Client: A tryptophan stands out in this site on the cyclophilin TM1367-like domain-containing protein. My binder is a nanobody, numbered sequentially rather than by an antibody scheme.

Target: MSTKIKIHTASTGYVEAEIIEEKNPETSKAIIDSLPFESSASTWGEEVYFSIPVDVNEEKSQQEVEIGDCGYWPSGNCFCIFFGRTPASSGDKPVAASPVNVFGRVLGDPKVFNKVKDGETIKVEKA

Starting binder: EVQLVESGGGVVQPGGSLRLSCVASRIDYRIYLAAWYRQTPGNQRDWLATILESGRLLYADSVKGRFTVSRDNAKNTVYLQMNSLRPEDTALYYCRDLKNQYWGQGTLVTVSS

A model of the two together, with the target as the first chain:
């Protein structure tokens, strides 16, 4: 059974995601152990990211990810939600500014995160 | 706390050029992952350009070929060179540290005929 989380902003309401422990197990564990957390969202193209109280190294990191991926960005200690092209993308896939540890996936339509604005409060907790 | 400080804004005619600068308020704070944004009244800040930690340069389509972002590590300064300015480039220009998510207070650029 994968761990499910729910992500909340005023703009999106609750959005569910699942933790995928197999890709980056140390990152996944650290995030689960740190829940719940609340932060201020930033946007970067079709990416929402926010600081979290997790400090882990690159694991099996990647820079090109899939739409709907949740990644941990060690460079900024951030939870990242990828829902489309970023400024670093050359095609339709999201590309992070530097490698991220993918640890989860948004359930349902990740494009709802297009509604999120810079500075908006974002909360994450176990579903 | 770190503040980013933009400078170099002003009034220019269409077709003109300006170079904007961005420095950190603390001498011990290094700006490695930086972006430039601009904002007109009543609108969200629009992304213009990013310089990645690797040195790779990224540009919005609206400014590609006209604007150049760069970083001088010796001076700990990030620049935005703006050429072939148009009236629609009139805005408040912001530097941002993407890694730590700091913003500057902005520098005003006015392009008027």
């Amino acid at each position: 059974m994968s761990t499910k989380i729910k992500i909340h902003t005023a703009s999106t309401g609750y959005v569910e995601a699942e933790i995928i422990e197999e890709k980056n197990p140390e990152t996944s564990k650290a995030i689960i152990d740190s829940l719940p957390f609340e932060s201020s969202a930033s946007t970067w193209g079709e990416e929402v990211y926010f600081s979290i109280p997790v400090d882990v190294n690159e694991e099996k990191s990647q820079q090109e990810v899939e739409i709907g991926d949740c990644g941990y960005w060690p460079s900024g200690n951030c939870f990242c939600i990828f829902f489309g092209r970023t400024p670093a993308s050359s095609g339709d896939k999201p590309v992070a500014a530097s490698p991220v540890n993918v640890f989860g996936r948004v359930l349902g339509d990740p494009k709802v995160f297009n509604k999120v604005k810079d500075g908006e409060t974002i909360k994450v907790e176990k579903a | 706390e770190v503040q980013l400080v933009e400078s170099g804004g002003g009034v220019v005619q269409p077709g003109g050029s300006l170079r904007l600068s961005c420095v950190a308020s603390r001498i011990d704070y290094r700006i490695y992952l930086a972006a430039w944004y601009r904002q007109t009244p009543g609108n969200q800040r629009d992304w213009l350009a990013t310089i990645l930690e690797s040195g790779r340069l990224l540009y919005a389509d609206s400014v590609k070929g006209r604007f150049t972002v760069s970083r001088d590590n010796a001076k700990n300064t990030v620049y935005l060179q703006m050429n072939s300015l148009r009236p629609e480039d009139t805005a408040l220009y912001y530097c941002r540290d993407l890694k730590n998510q700091y913003w500057g207070q902005g520098t005003l650029v006015t392009v008027s005929s």

Consultant: That is target W44, on a strand. Every structure and binding effect here is a computational prediction, with no experimental measurement behind it. Substitutions are always in the binder, and the reference is the best design so far.

Client: Y32, in CDR1, makes no steady target contact. Should the Y32->T variant bind worse than the reference?

Consultant: Yes, it is predicted to bind worse, and no reliable pose emerges. The contacts don't explain this; perhaps the ring supports the loop's shape.

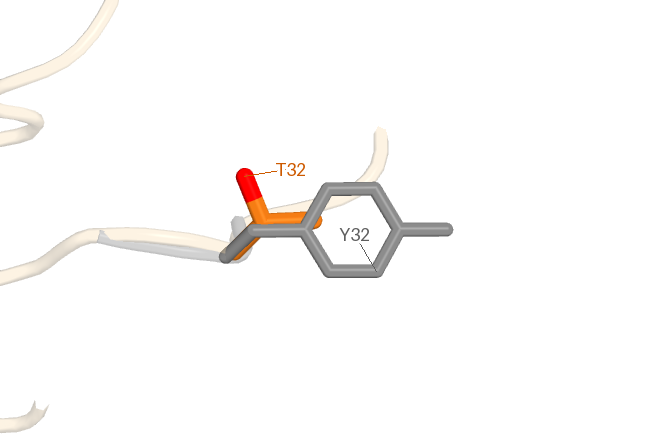
Y32->T laid onto the earlier pose, with the old side chain gray and the new one orange; target residues, blue in these close-ups, are too distant to appear. Each close-up shows one of several predicted models, with close polar atoms joined by dashes; some don't hold up in repeat predictions, and the text doesn't count them.

Client: L58, in CDR2, lies against target W44, P87 and A88. Is binding preserved with L58->E?

Consultant: No, predicted binding is reduced, and the placement is uncertain. A charged carboxylate probably suits this nonpolar patch poorly.

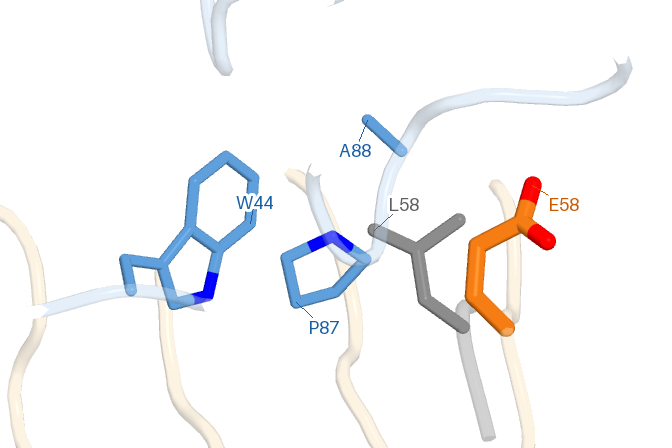
L58->E with target W44, P87 and A88.

Client: L98, in CDR3, rests on target W44, and its backbone hydrogen-bonds to target Y49. Does L98->S hurt or help?

Consultant: It hurts badly in the prediction, leaving no dependable pose. Serine could still offer the backbone bond, so the likely loss is leucine's fit against the tryptophan.

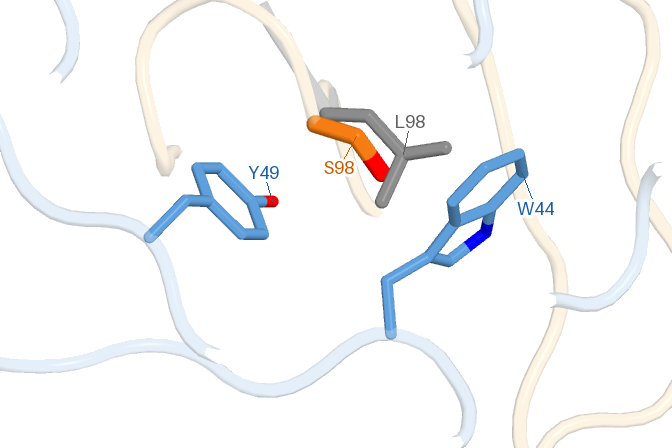
L98->S laid onto the earlier pose, with target W44 and Y49.

Client: If L58->A replaces the leucine touching target W44, P87 and A88, does the binder hold on any differently?

Consultant: Yes, its predicted hold weakens, and the pose is unresolved. Alanine is nonpolar but short, so together with glutamate it suggests that this patch needs hydrophobic bulk.

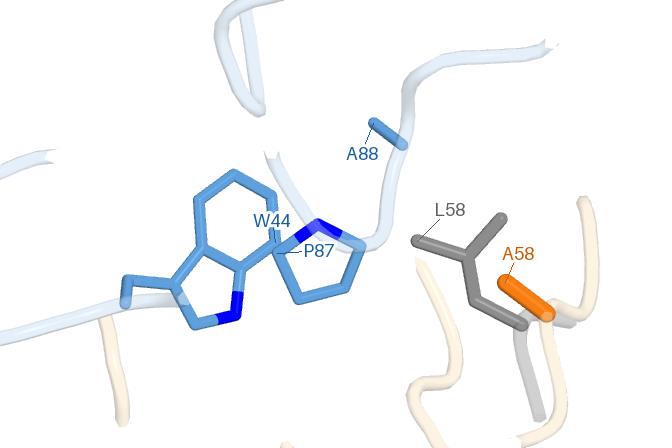
L58->A with target W44, P87 and A88.

Client: K99, in CDR3, touches target S75. Is the K99->Y variant worse at binding?

Consultant: No, it is predicted to be equivalent, so the reference stays. Tyrosine contacts target W73 as well as S75, but the added contact brings no evident gain.

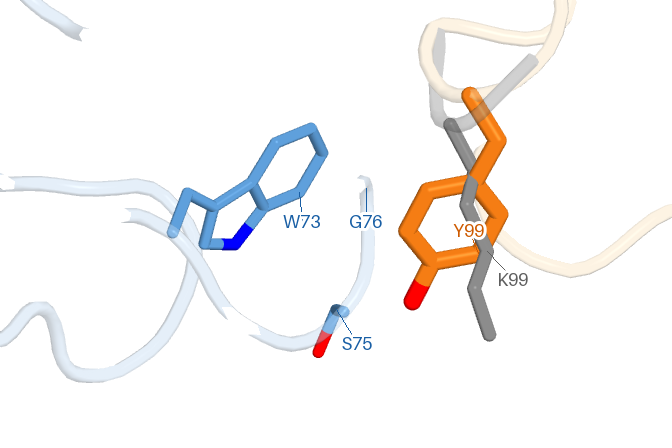
K99->Y with target W73, S75 and G76.

Client: Q101, in CDR3, hydrogen-bonds to target S42 and S51 and leans on Y49. Which binds more tightly, Q101->N or the reference?

Consultant: The variant, by prediction, and it becomes the reference. Asparagine sits against target S42 and hydrogen-bonds to it and D118. Binder R96 trades its bond to S42 for one to the target T43 backbone, and binder L33 meets target A97. The shorter amide seems to let this polar network settle better.

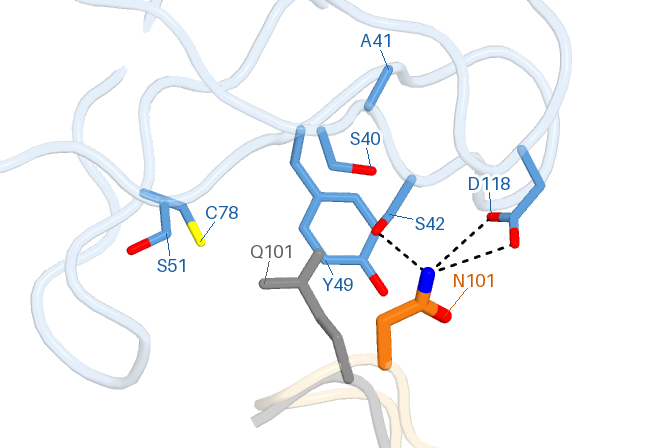
Q101->N with target S42, Y49, S51 and D118.

Client: T50, in CDR2, only grazes target W44. Should T50->Y bind worse than the new reference?

Consultant: Yes, far worse in the prediction, with no trustworthy pose. There is probably too little room beside W44 for another ring.

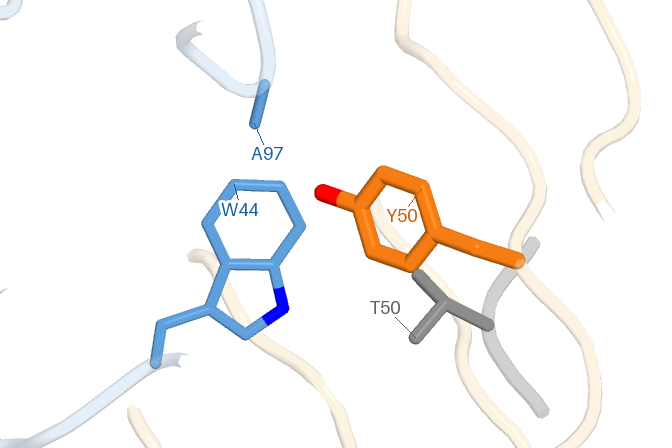
T50->Y with target W44 and A97.

Client: E53, also in CDR2, hydrogen-bonds to target S75. Does binding survive E53->T?

Consultant: No, predicted binding drops sharply, and the binder cannot be placed with confidence. Threonine lacks the carboxylate, a good partner for serine hydroxyls, and its branching might also disturb the loop.

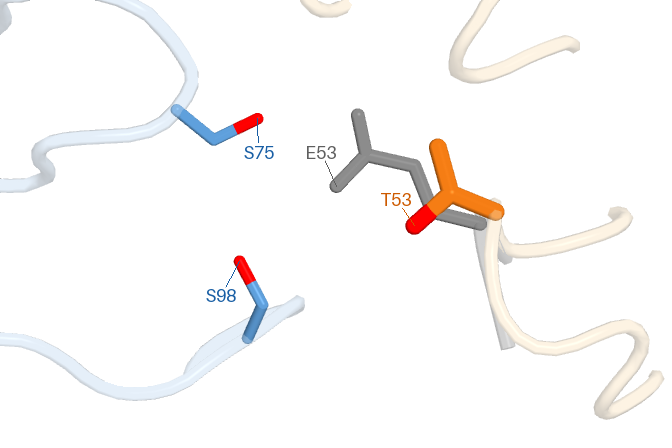
E53->T laid onto the earlier pose, with target S75 and S98.

Client: N101 touches target S42 and hydrogen-bonds to it and D118. Say whether N101->D hurts or helps.

Consultant: It is predicted to hurt. Only the bond to S42 remains. Aspartate has nearly the same shape, but it lacks the amide donor and probably repels D118.

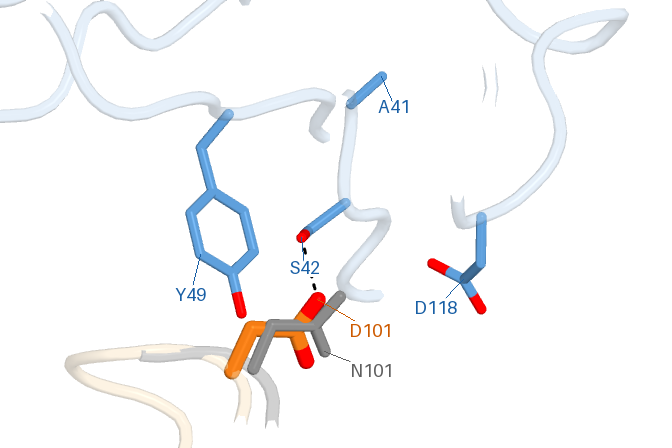
N101->D with target S42, Y49 and D118.

Client: L98 has its side chain on target W44 and its backbone bonded to target Y49. Does L98->I change the hold?

Consultant: Yes, the modelled hold is much weaker, without a convincing pose. Isoleucine is just as hydrophobic but branches nearer the backbone. Since serine also fares badly, leucine's particular shape seems to matter.

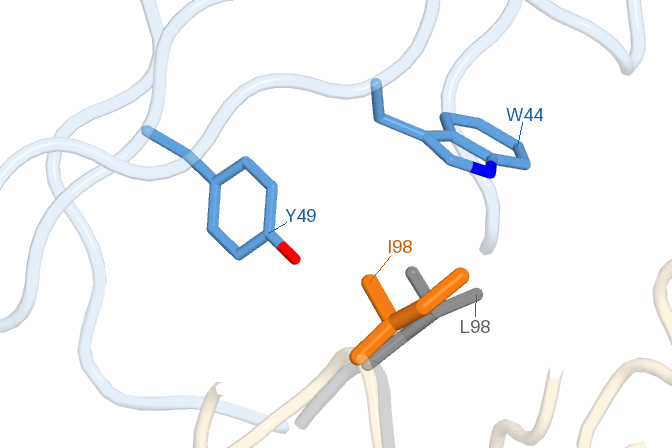
L98->I laid onto the earlier pose, with target W44 and Y49.

Client: In the current reference, K99 both touches and hydrogen-bonds to target S75. Is K99->L worse at binding?

Consultant: No, it is predicted to be better, and it is carried forward. Leucine lies against target W73 and S75, while binder E53 gains a bond to target S98. A compact nonpolar group may suit the edge of W73. Tyrosine reaches the same residues without benefit, though in an earlier reference, so contact alone is not the explanation.

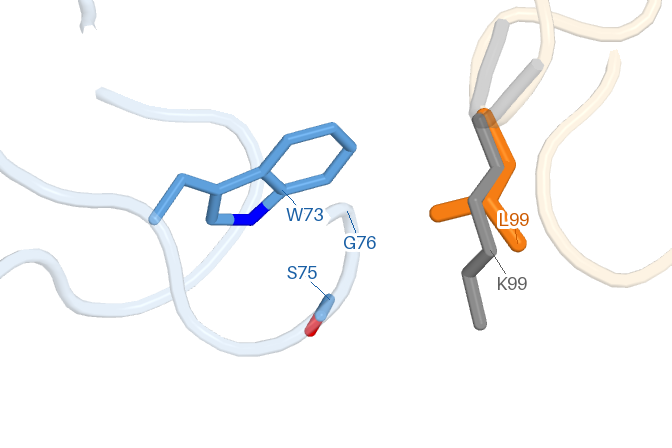
K99->L with target W73, S75 and G76.

Client: T50 still just brushes target W44. Compare T50->N with the reference: which binds more tightly?

Consultant: The variant is expected to, and it becomes the reference. Asparagine both nestles against W44 and hydrogen-bonds to it. A modest amide apparently fills space that threonine leaves open, without tyrosine's crowding.

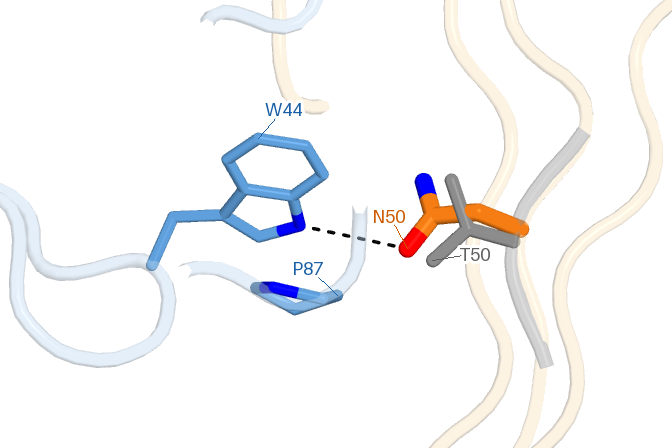
T50->N with target W44 and P87.

Client: L52, in CDR2, contacts target W44 and A97. Should we expect L52->D to bind worse?

Consultant: Yes, the prediction is far worse. The pose shifts, and aspartate hydrogen-bonds to target S98, while binder E53 loses its bond there and binder N50 leaves W44. Binder Y37 and W47 now reach W44, and binder L33 reaches A97, but these apparently cannot make up for replacing a nonpolar contact with a charge.

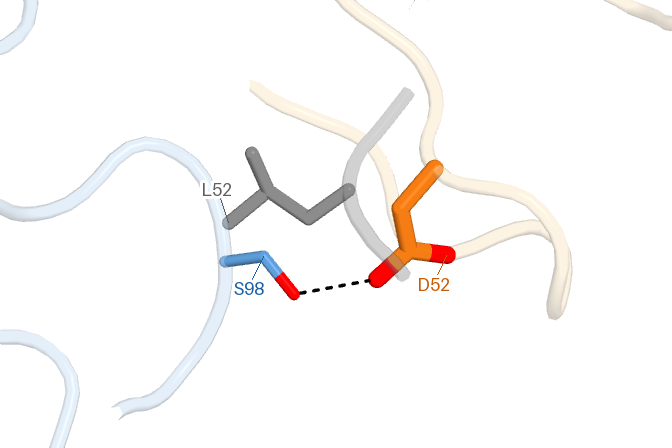
L52->D with target S98, the old binder laid onto the new pose.

Client: R96, in CDR3, forms a salt bridge with target D118 and hydrogen-bonds to target Y49 and the T43 backbone. Is binding preserved with R96->K?

Consultant: No, it is greatly reduced in the model. Lysine keeps the salt bridge but neither hydrogen bond, and binder N101 loses its snug contact with target S42 and its bond to D118. Charge alone seems insufficient; arginine's broad guanidinium can serve several partners at once.

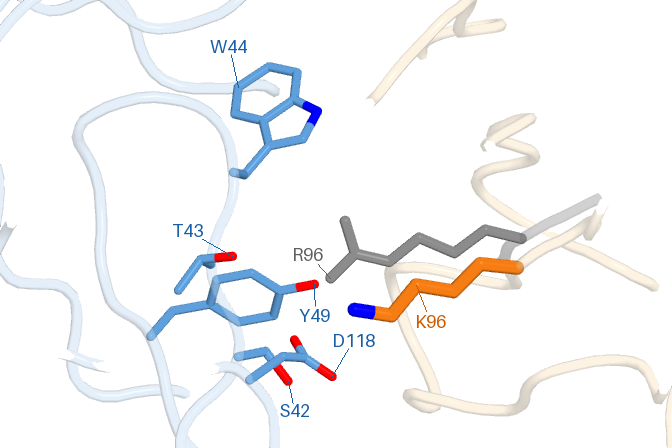
R96->K with target T43, Y49 and D118.

Client: N101 sits against target S42, bonded to it and D118. Does returning to glutamine with N101->Q hurt or help?

Consultant: It is predicted to hurt greatly. Glutamine bonds to target S42 and S51 and touches S42 and Y49, leaving D118. Binder R96 swings back to S42, giving up target T43 and Y49. An extra methylene appears enough to rearrange the network.

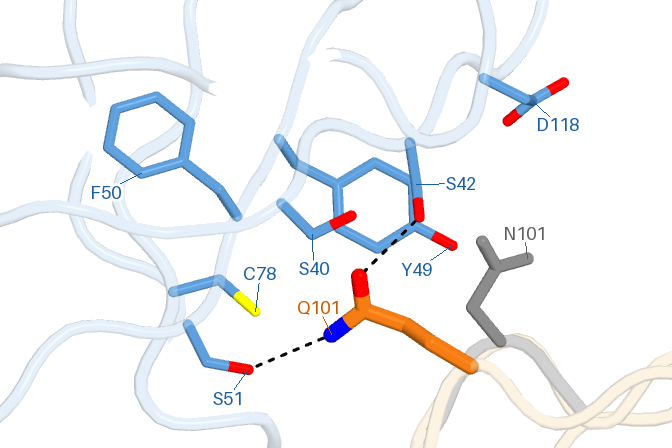
N101->Q with target S42, Y49, S51 and D118.

Client: With R96->G, removing the side chain that links target T43, Y49 and D118, does the binder hold on differently?

Consultant: Yes, it loses much of its predicted hold. Glycine makes no lasting contact. Binder E53 and L98 also lose their bonds to target S75 and Y49, respectively, and binder N101 sits less snugly by S42. As with lysine, the effects spread, suggesting that arginine organizes the surrounding interface.

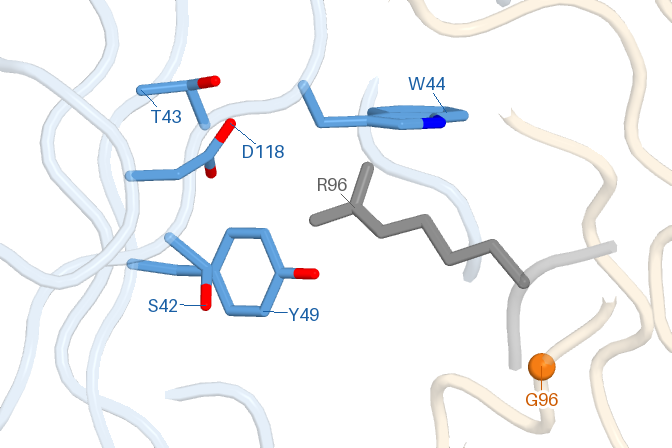
R96->G with target T43, Y49 and D118.

Client: Is N101->R, replacing the amide bonded to target S42 and D118, worse at binding?

Consultant: Yes, far worse by prediction. Arginine reaches past D118 to bond with target S51 and the S40 backbone, lying along S42 and Y49. Binder W103 picks up D118, but binder R96 loses target T43 and Y49, and binder E53 loses target S98. Like glutamine, the long side chain probably displaces R96.

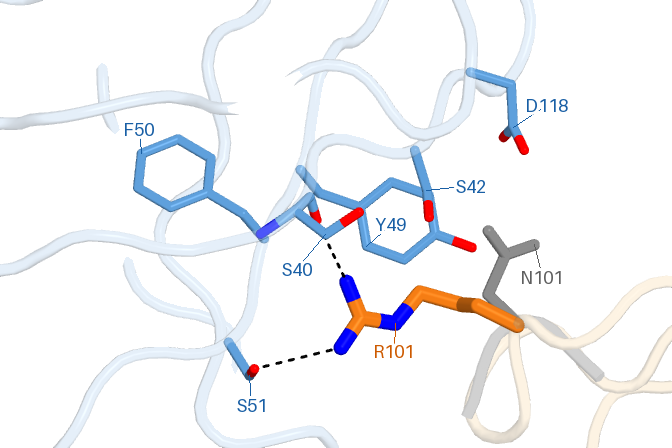
N101->R with target S40, S42, Y49, S51 and D118.

Client: E53 now hydrogen-bonds to target S75 and S98. Which binds more tightly, E53->D or the reference?

Consultant: Neither; the predictions look equivalent, and the reference stays. Aspartate only skims S75, while binder W103 gains a bond to target D118. The serine bonds thus seem dispensable. Given the threonine result, negative charge or the absence of branching near the backbone may matter more.

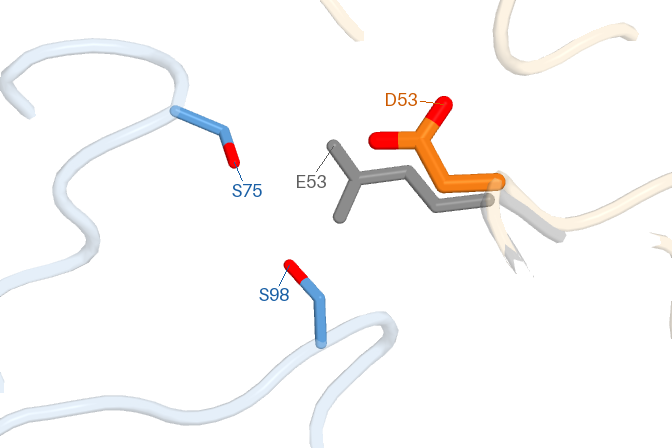
E53->D with target S75 and S98.

Client: Which design comes out best overall?

Consultant: The one with T50->N/K99->L/Q101->N. It is predicted to bind far better than the start, and its interface is modelled confidently.

Final binder: EVQLVESGGGVVQPGGSLRLSCVASRIDYRIYLAAWYRQTPGNQRDWLANILESGRLLYADSVKGRFTVSRDNAKNTVYLQMNSLRPEDTALYYCRDLLNNYWGQGTLVTVSS

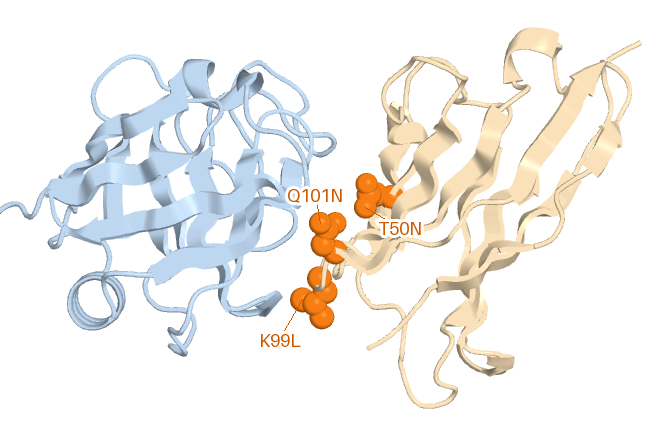
The whole final complex, with the target pale blue, the binder pale orange and the side chains that differ from the start as orange spheres.

Client: What does this target want from a binder?

Consultant: The predictions favor a close fit around target W44, with leucines at binder positions 52 and 98 and a small hydrogen-bonding amide at 50. Leucine is also favored at 58, by the target's P87 and A88 loop, and at 99, against target W73 and S75.

On the polar side, they favor binder R96 linking target T43, Y49 and D118, alongside binder N101 bridging target S42 and D118. Binder position 53 accepts either acidic residue, and binder Y32 is worth keeping despite its lack of steady contact.

They disfavor acids at binder positions 52, 58 and 101, shrinking the leucines at 58 or 98, a large ring at 50, threonine at 53 and longer side chains at 101. Even conservative swaps, such as isoleucine at 98 or lysine at 96, carry a large predicted cost.